Designing a minibinder against a MerR family regulator

The target is a MerR family transcriptional regulator from Bacillota, or possibly one domain of it.

Target sequence: MQYTIKEVAEKVELTPHTLRYYENEGLLPYILRDTNGNRVFSDTNVEWLRFVKCLRDTSMPISEMRHFVNLSMQGDDTVPERMEILYQHRENLEKKLKEMSIYLNNINNKIEHYESCNIDVSKGKYKD

Starting minibinder sequence: MEEEVIDNLVKQFSQRLPDASEALIRRHVREFLEAKLASGELRFDENGNLLVSESAEKQVFSWFVRVHKQIRAEQ

Modelled complex:
Amino acid sequence: MQYTIKEVAEKVELTPHTLRYYENEGLLPYILRDTNGNRVFSDTNVEWLRFVKCLRDTSMPISEMRHFVNLSMQGDDTVPERMEILYQHRENLEKKLKEMSIYLNNINNKIEHYESCNIDVSKGKYKD
Amino acid sequence: MEEEVIDNLVKQFSQRLPDASEALIRRHVREFLEAKLASGELRFDENGNLLVSESAEKQVFSWFVRVHKQIRAEQ
Repeated sequence: MQYTIKEVAEKVELTPHTLRYYENEGLLPYILRDTNGNRVFSDTNVEWLRFVKCLRDTSMPISEMRHFVNLSMQGDDTVPERMEILYQHRENLEKKLKEMSIYLNNINNKIEHYESCNIDVSKGKYKD
Repeated sequence: MEEEVIDNLVKQFSQRLPDASEALIRRHVREFLEAKLASGELRFDENGNLLVSESAEKQVFSWFVRVHKQIRAEQ
């Protein structure tokens, strides 16, 4: 299947502007253009875009993503280096998940506190 | 026509291979495009749209990796 930039943007829930930005930053593999200069995206490009979006949504820095793409263009000899980038990112993401779980627990504790105190709100409402 | 496609690919390869000369990049890109057009893996329709054959669609990434490696080895 072949897609225009607008079709791809819809499929991956991004804007054409963001796709152009990703291309200009070196985050996409080589993209074919037709004789009119329009980008021609393949299913493989869409899958790559889903991966790029995942890395961005989990806060991988642009420069690190660019390095990953450059390694990918060098072929299978760079797979170990690419795996190391992903292992480091996974570790960072696991740390963030643990932190978010702690914050969620703190929020839940605060909610429970207000629920248990609950109901001196009537004093405030009376005064208000 | 085909030169516009070649020019764009040359630009993309130059960005990733700054040490390679434009002439080297252009030669490999032209050879690549001409080979894929001759095989029917790529073709232009009457409106200038570039079409990838269904059987070749999964190979597009590997095509560019091969070209990238060829240019790197020769620079």

All structures and binding effects described here come from computational prediction, and none has been measured.

When you put S62D into the binder, predicted affinity for the target holds about level. Ser62, in the binder's third helix, has no lasting contact with the target, and neither does the aspartate that replaces it. The added charge probably matters little because it lies away from the interface. The starting design remains the incumbent, the design each new mutant is built from and compared with.

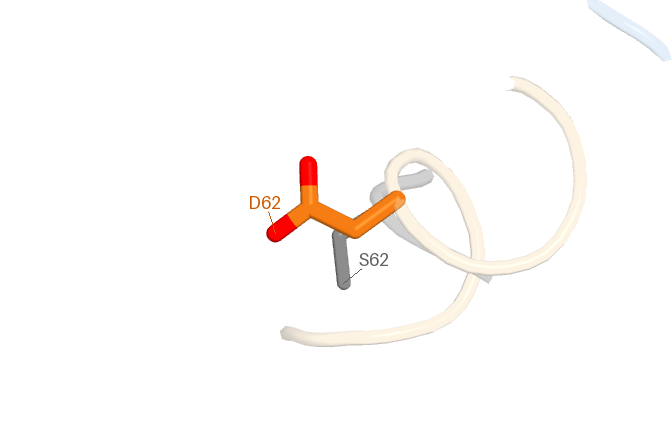
Close-up of S62D, with the old side chain gray and the new one orange; target residues, blue in these views, are too distant to appear here. Dashes in these pictures mark polar contacts in a single prediction; the text goes by what most predictions agree on, which may be fewer bonds.

Predicted binding after F13R is sharply reduced. Phe13, in the binder's first helix, rests against target Tyr30, whereas the arginine mutant cannot be placed on the target with any confidence. There are thus no reliable new contacts to read, but trading an aromatic ring for a flexible, charged chain plausibly spoils a hydrophobic fit. Phe13 stays.

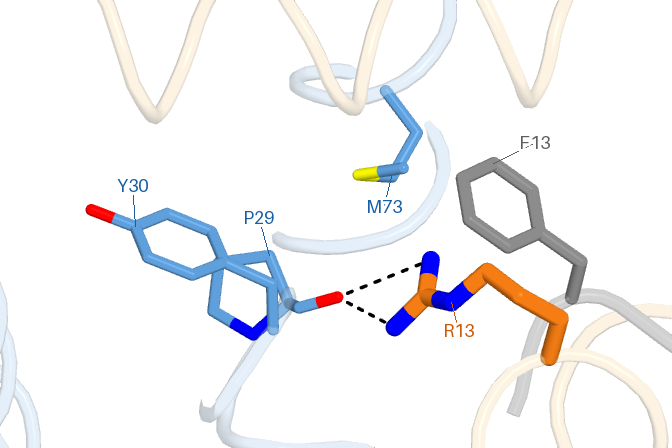
F13R, shown with target Pro29, Tyr30 and Met73.

The computed binding verdict on E57Q is a large improvement. Glu57, in the third helix, hydrogen bonds to the backbone of target Met1 and Asp43 and touches Ser42, but it also holds its negative charge close to that of Asp43. Glutamine keeps the hydrogen bond and packing with target Met1, while the other contacts drop away in this model. An amide has nearly the same shape as the acid and no charge, so relief of repulsion is the likely benefit. E57Q is carried forward in the new incumbent.

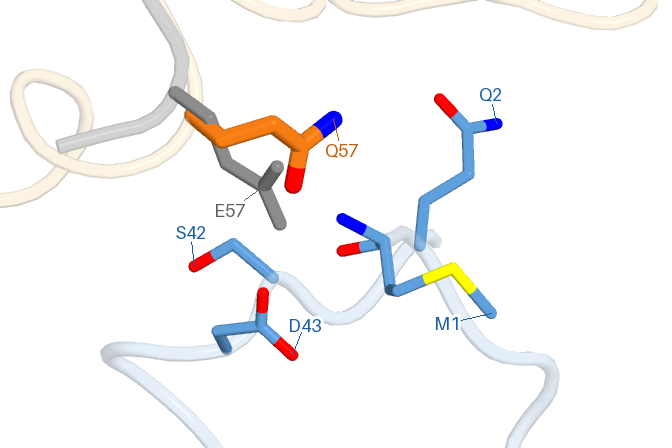
E57Q, shown with target Met1, Gln2, Ser42 and Asp43.

The V52S mutant is expected to bind less avidly than the incumbent. Val52, in the binder's second strand, uses its backbone to hydrogen bond to target Gln2. Serine also bonds to Gln2, but nearby binder Leu50 shifts, losing target Asp34 and picking up Val40. Valine's branched side chain favors strand geometry, so it may hold this segment in place better than serine can. Val52 is retained.

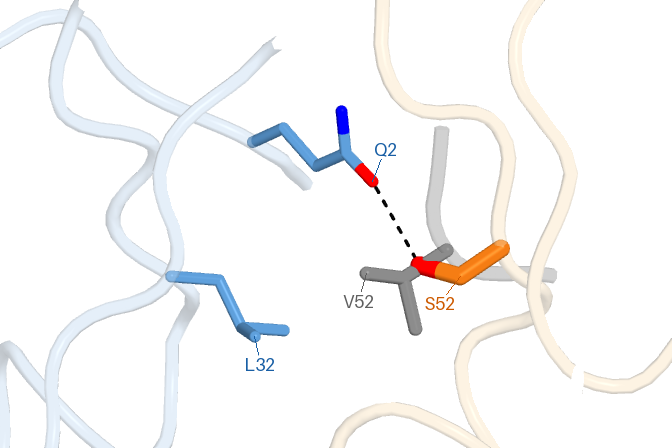
V52S, shown with target Gln2 and Leu32.

After L9A, the binder is predicted to show a large loss in affinity. Leu9, in the first helix, only grazes target Ile31 in the incumbent, and alanine makes no consistent contact. So small a direct change hardly explains the result. However, binder Met1 and Glu4 also lose touch with target Thr35, which suggests that leucine's bulk helps position the helix. The mutation is dropped.

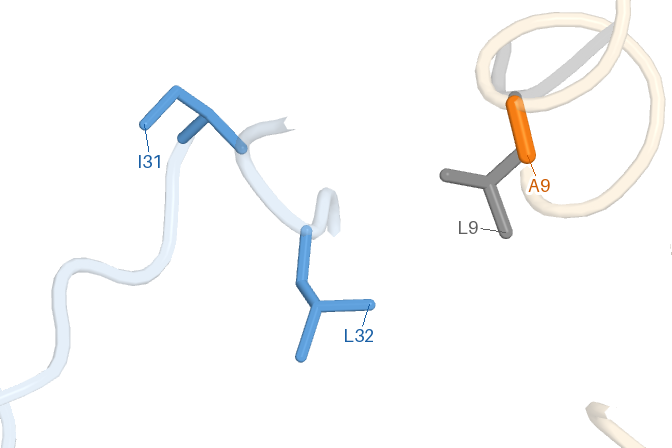
L9A, shown with target Ile31 and Leu32.

Putting H68V into the binder makes predicted affinity fall steeply. His68, in the third helix, hydrogen bonds to target Tyr30 and lies against both that residue and Met73. Valine still touches Tyr30, but its side chain cannot hydrogen bond and no longer reaches Met73. Next door, binder Lys69 loses target Gln74. The site appears to need histidine's combination of a flat ring and polar nitrogens, and the incumbent keeps it.

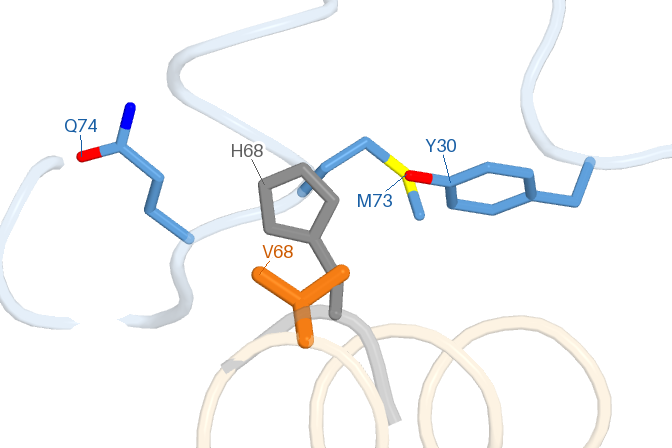
H68V, shown with target Tyr30, Met73 and Gln74.

With K69H, modelled binding to the target is reduced. Lys69, also in the third helix, lies along target Gln74, while histidine finds no stable partner. Binder His68 also loses its packing against target Tyr30. Lysine's long, flexible chain probably spans a gap that the shorter, stiffer histidine cannot, and it remains in the design.

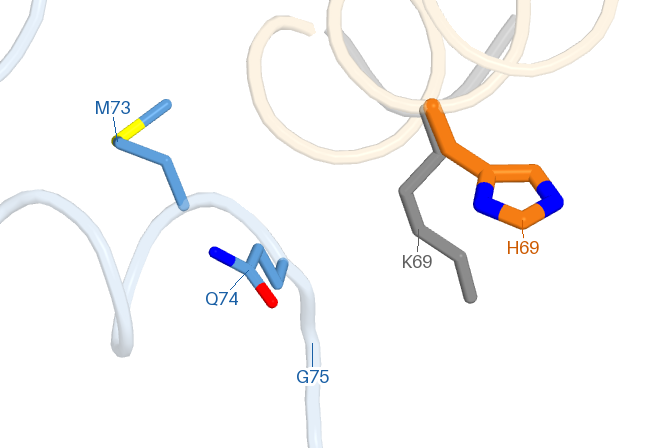
K69H, shown with target Met73, Gln74 and Gly75.

For H68I, the predicted verdict is much worse binding. Isoleucine preserves histidine's contact with target Met73 but gives up both the packing and the hydrogen bond with Tyr30, and binder Lys69 again parts from target Gln74. Compare this with valine: each keeps a different half of histidine's packing, and neither supplies its hydrogen bond. Both also branch at the beta carbon, which suits helices poorly, so lost polarity may not be the whole cause. His68 stays.

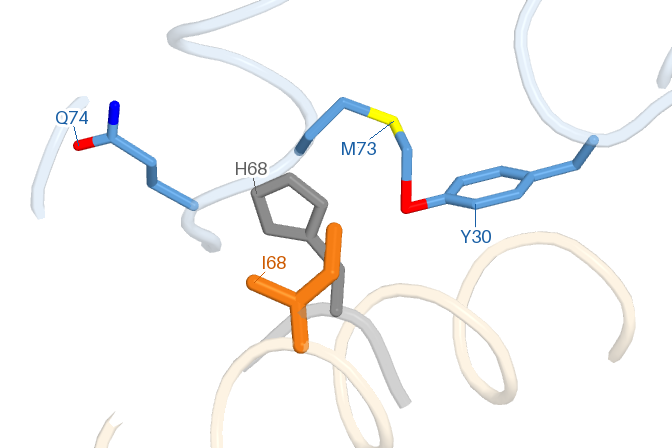
H68I, shown with target Tyr30, Met73 and Gln74.

The E4P mutant is predicted to bind more avidly than the incumbent. Glu4, near the start of the first helix, touches target Thr35, and so does proline. The differences lie around it: binder Met1 trades packing against Thr35 for a backbone hydrogen bond, and Val5 loses its contact with that threonine. The backbone of binder Asn47 bonds to target Asn36, and Gln57 gains contact with target Gln2. Proline is often tolerated in a helix's first turn, and its rigidity may settle this end against the target's loop. Removing an acid near target Asp34 could also help. E4P joins E57Q in the incumbent.

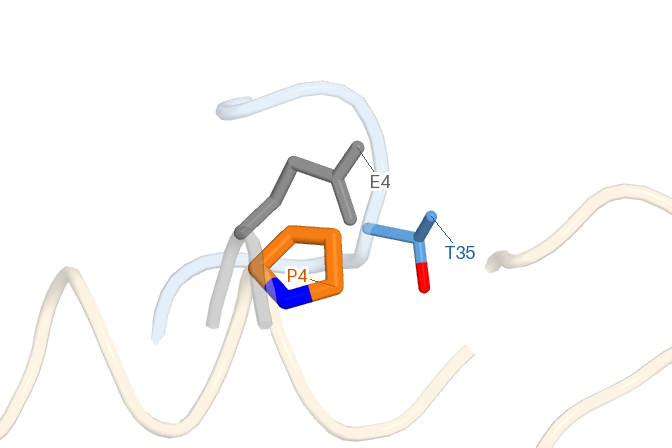
E4P, shown with target Thr35.

V5K brings a large predicted loss in affinity relative to the incumbent. Val5, in the first helix, sits against target Asp34. You might expect lysine to form a salt bridge there, but none appears, and it merely brushes Thr35. Binder Met1, Gln12 and Arg16 also lose their hydrogen bonds with target Thr35, Ile31 and Leu28, respectively. The longer, charged chain seems to disturb the seating of the helix, so Val5 is kept.

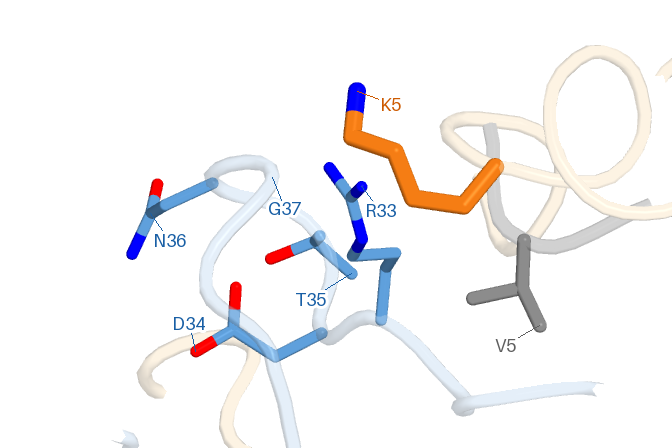
V5K, shown with the target loop from Arg33 to Gly37.

When you introduce R16Q, computed affinity for the target drops sharply. Arg16, in the first helix, hydrogen bonds to the backbone of target Gly26 and Leu28 and to Asn70, while leaning on Tyr30. Glutamine retains only the Tyr30 contact. Arginine's long chain ends in a broad group of hydrogen bond donors, which apparently lets it bridge a loop and a helix of the target as a shorter amide cannot. The incumbent is unchanged.

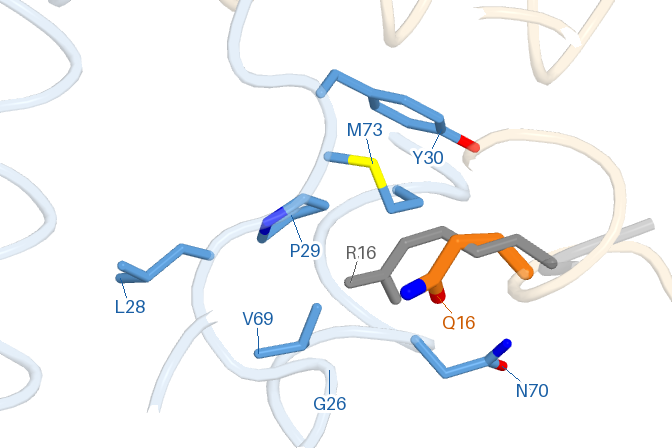
R16Q, shown with target residues including Gly26, Leu28, Tyr30 and Asn70.

Binding after F64V is predicted to be greatly reduced. Phe64, in the third helix, covers target Tyr30 and Leu32, whereas valine reaches only Tyr30. Binder Leu9 now touches Leu32, evidently without making up the difference, and binder Phe61 loses target Trp48. The smaller side chain probably leaves this hydrophobic patch poorly filled. Phe64 is retained.

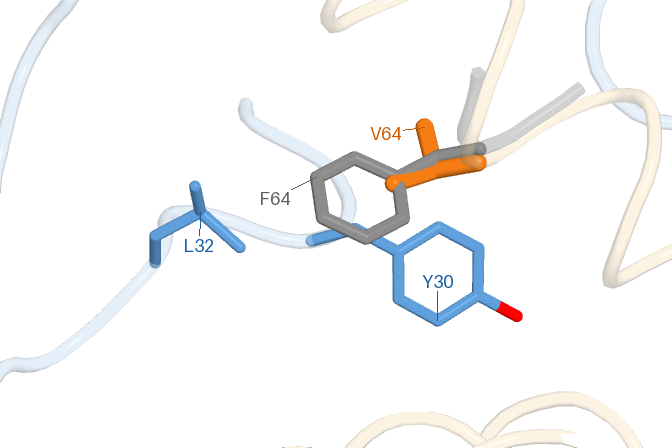
F64V, shown with target Tyr30 and Leu32.

The modelled verdict on F64Y is much weaker binding. Tyrosine meets target Tyr30 and Leu32 just as phenylalanine does, so those contacts do not explain the loss. Its hydroxyl gains no hydrogen bond to the target and may be costly to bury or accommodate. Taken with valine, this suggests a site that needs a ring that is both large and nonpolar. The mutation is set aside.

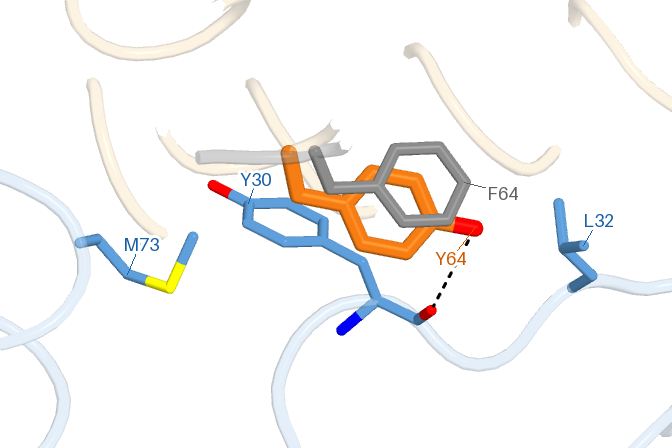
F64Y, shown with target Tyr30, Leu32 and Met73.

According to the prediction, the L51V mutant should bind less avidly than the incumbent. Leucine and valine at this position in the second strand both make only glancing contact with target Gln2. Elsewhere, binder Gln57 loses its contact with Gln2 and Arg16 gains packing against target Gly26. These changes offer no clear explanation, though leucine may support the binder's own fold. Leu51 stays.

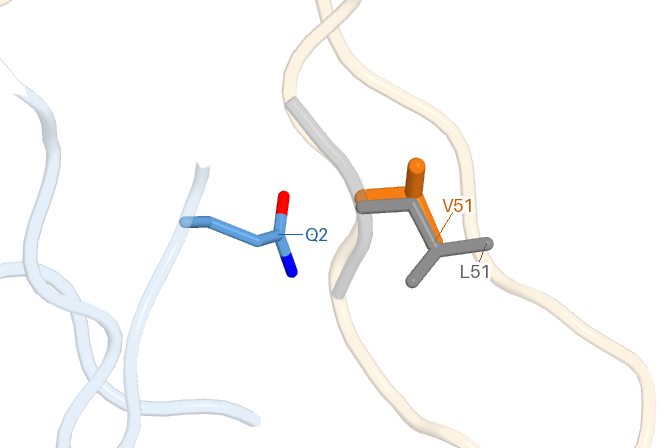
L51V, shown with target Gln2.

After Q12E, the binder is expected to lose a great deal of affinity. Gln12, in the first helix, lies against target Tyr30 and hydrogen bonds to the backbone of Ile31. Glutamate preserves both interactions but brings a negative charge close to target Glu23, making repulsion the likely cost. This mirrors position 57: beside an acidic target residue, the amide fares better than the acid. Gln12 is kept.

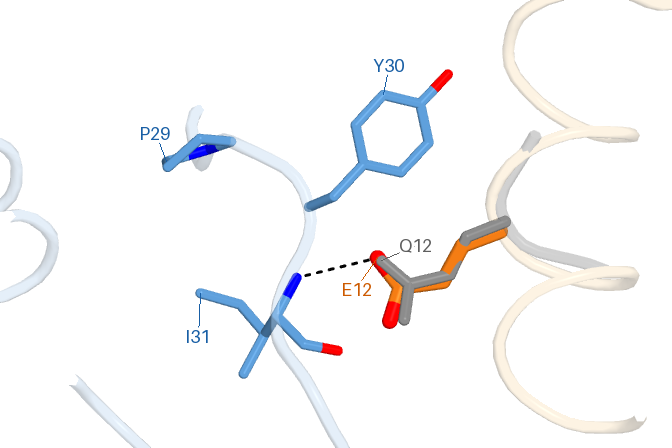
Q12E, shown with target Pro29, Tyr30 and Ile31.

Put R16S into the binder and predicted affinity falls a long way. Serine touches target Met73 but loses arginine's hydrogen bonds to Gly26, Leu28 and Asn70, along with its Tyr30 contact. As with glutamine, being polar does not seem to be enough without arginine's reach and its spread of donors. Arg16 remains.

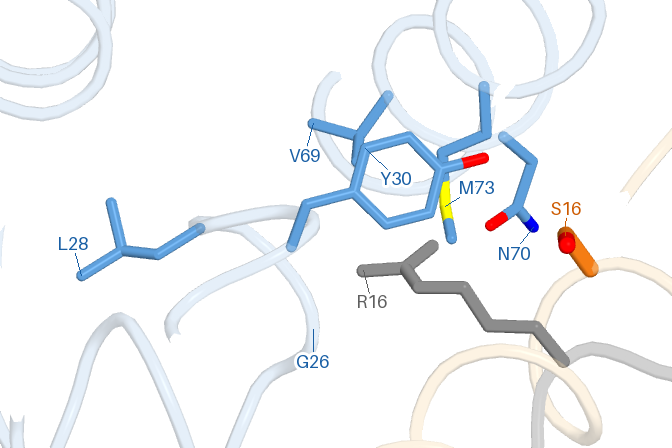
R16S, shown with target residues including Gly26, Leu28, Tyr30, Asn70 and Met73.

The best design overall is E4P/E57Q. It is predicted to bind far better than the starting design, and its interface is modelled with confidence. In this model, binder Gln57 hydrogen bonds to the backbone of both target Met1 and Asp43, as the original glutamate does, but without the opposing negative charge.

Final minibinder sequence: MEEPVIDNLVKQFSQRLPDASEALIRRHVREFLEAKLASGELRFDENGNLLVSESAQKQVFSWFVRVHKQIRAEQ

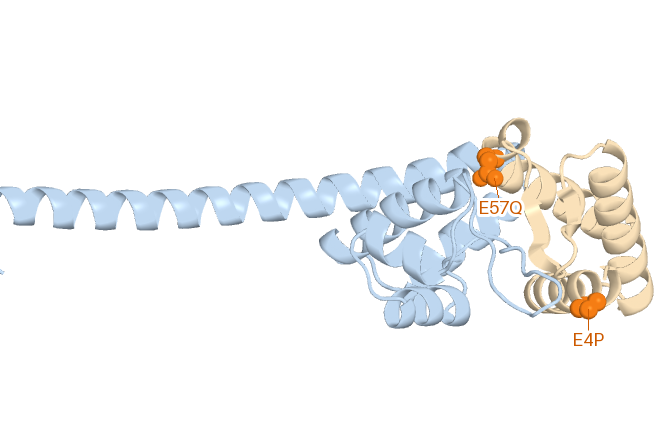
The final complex, with the target pale blue, the binder pale orange and the mutated side chains, Pro4 and Gln57, as orange spheres.

The predictions favor a binder that surrounds target Tyr30 and covers nearby Leu32 and Met73. That means nonpolar aromatic rings at binder positions 13 and 64, histidine at 68 for both packing and a hydrogen bond, and arginine at 16 to reach target Gly26, Leu28 and Asn70. Neutral glutamines suit positions 12 and 57, where they bond to the target's backbone near acidic residues. Proline at 4 and compact valine at 5 suit the target loop around Asp34 and Thr35, and a long lysine at 69 reaches Gln74. Leu9, Leu51 and Val52 are worth preserving despite little direct side-chain contact. Binder Gly48, Leu50, Phe61 and Val65 also line the interface, though their preferences are untested.

The same predictions argue against acids near target Glu23 or Asp43, long positive side chains at binder positions 5 and 13, a hydroxyl on the ring at 64, branched aliphatic residues at 68, and shorter side chains at 9, 16, 64 or 69.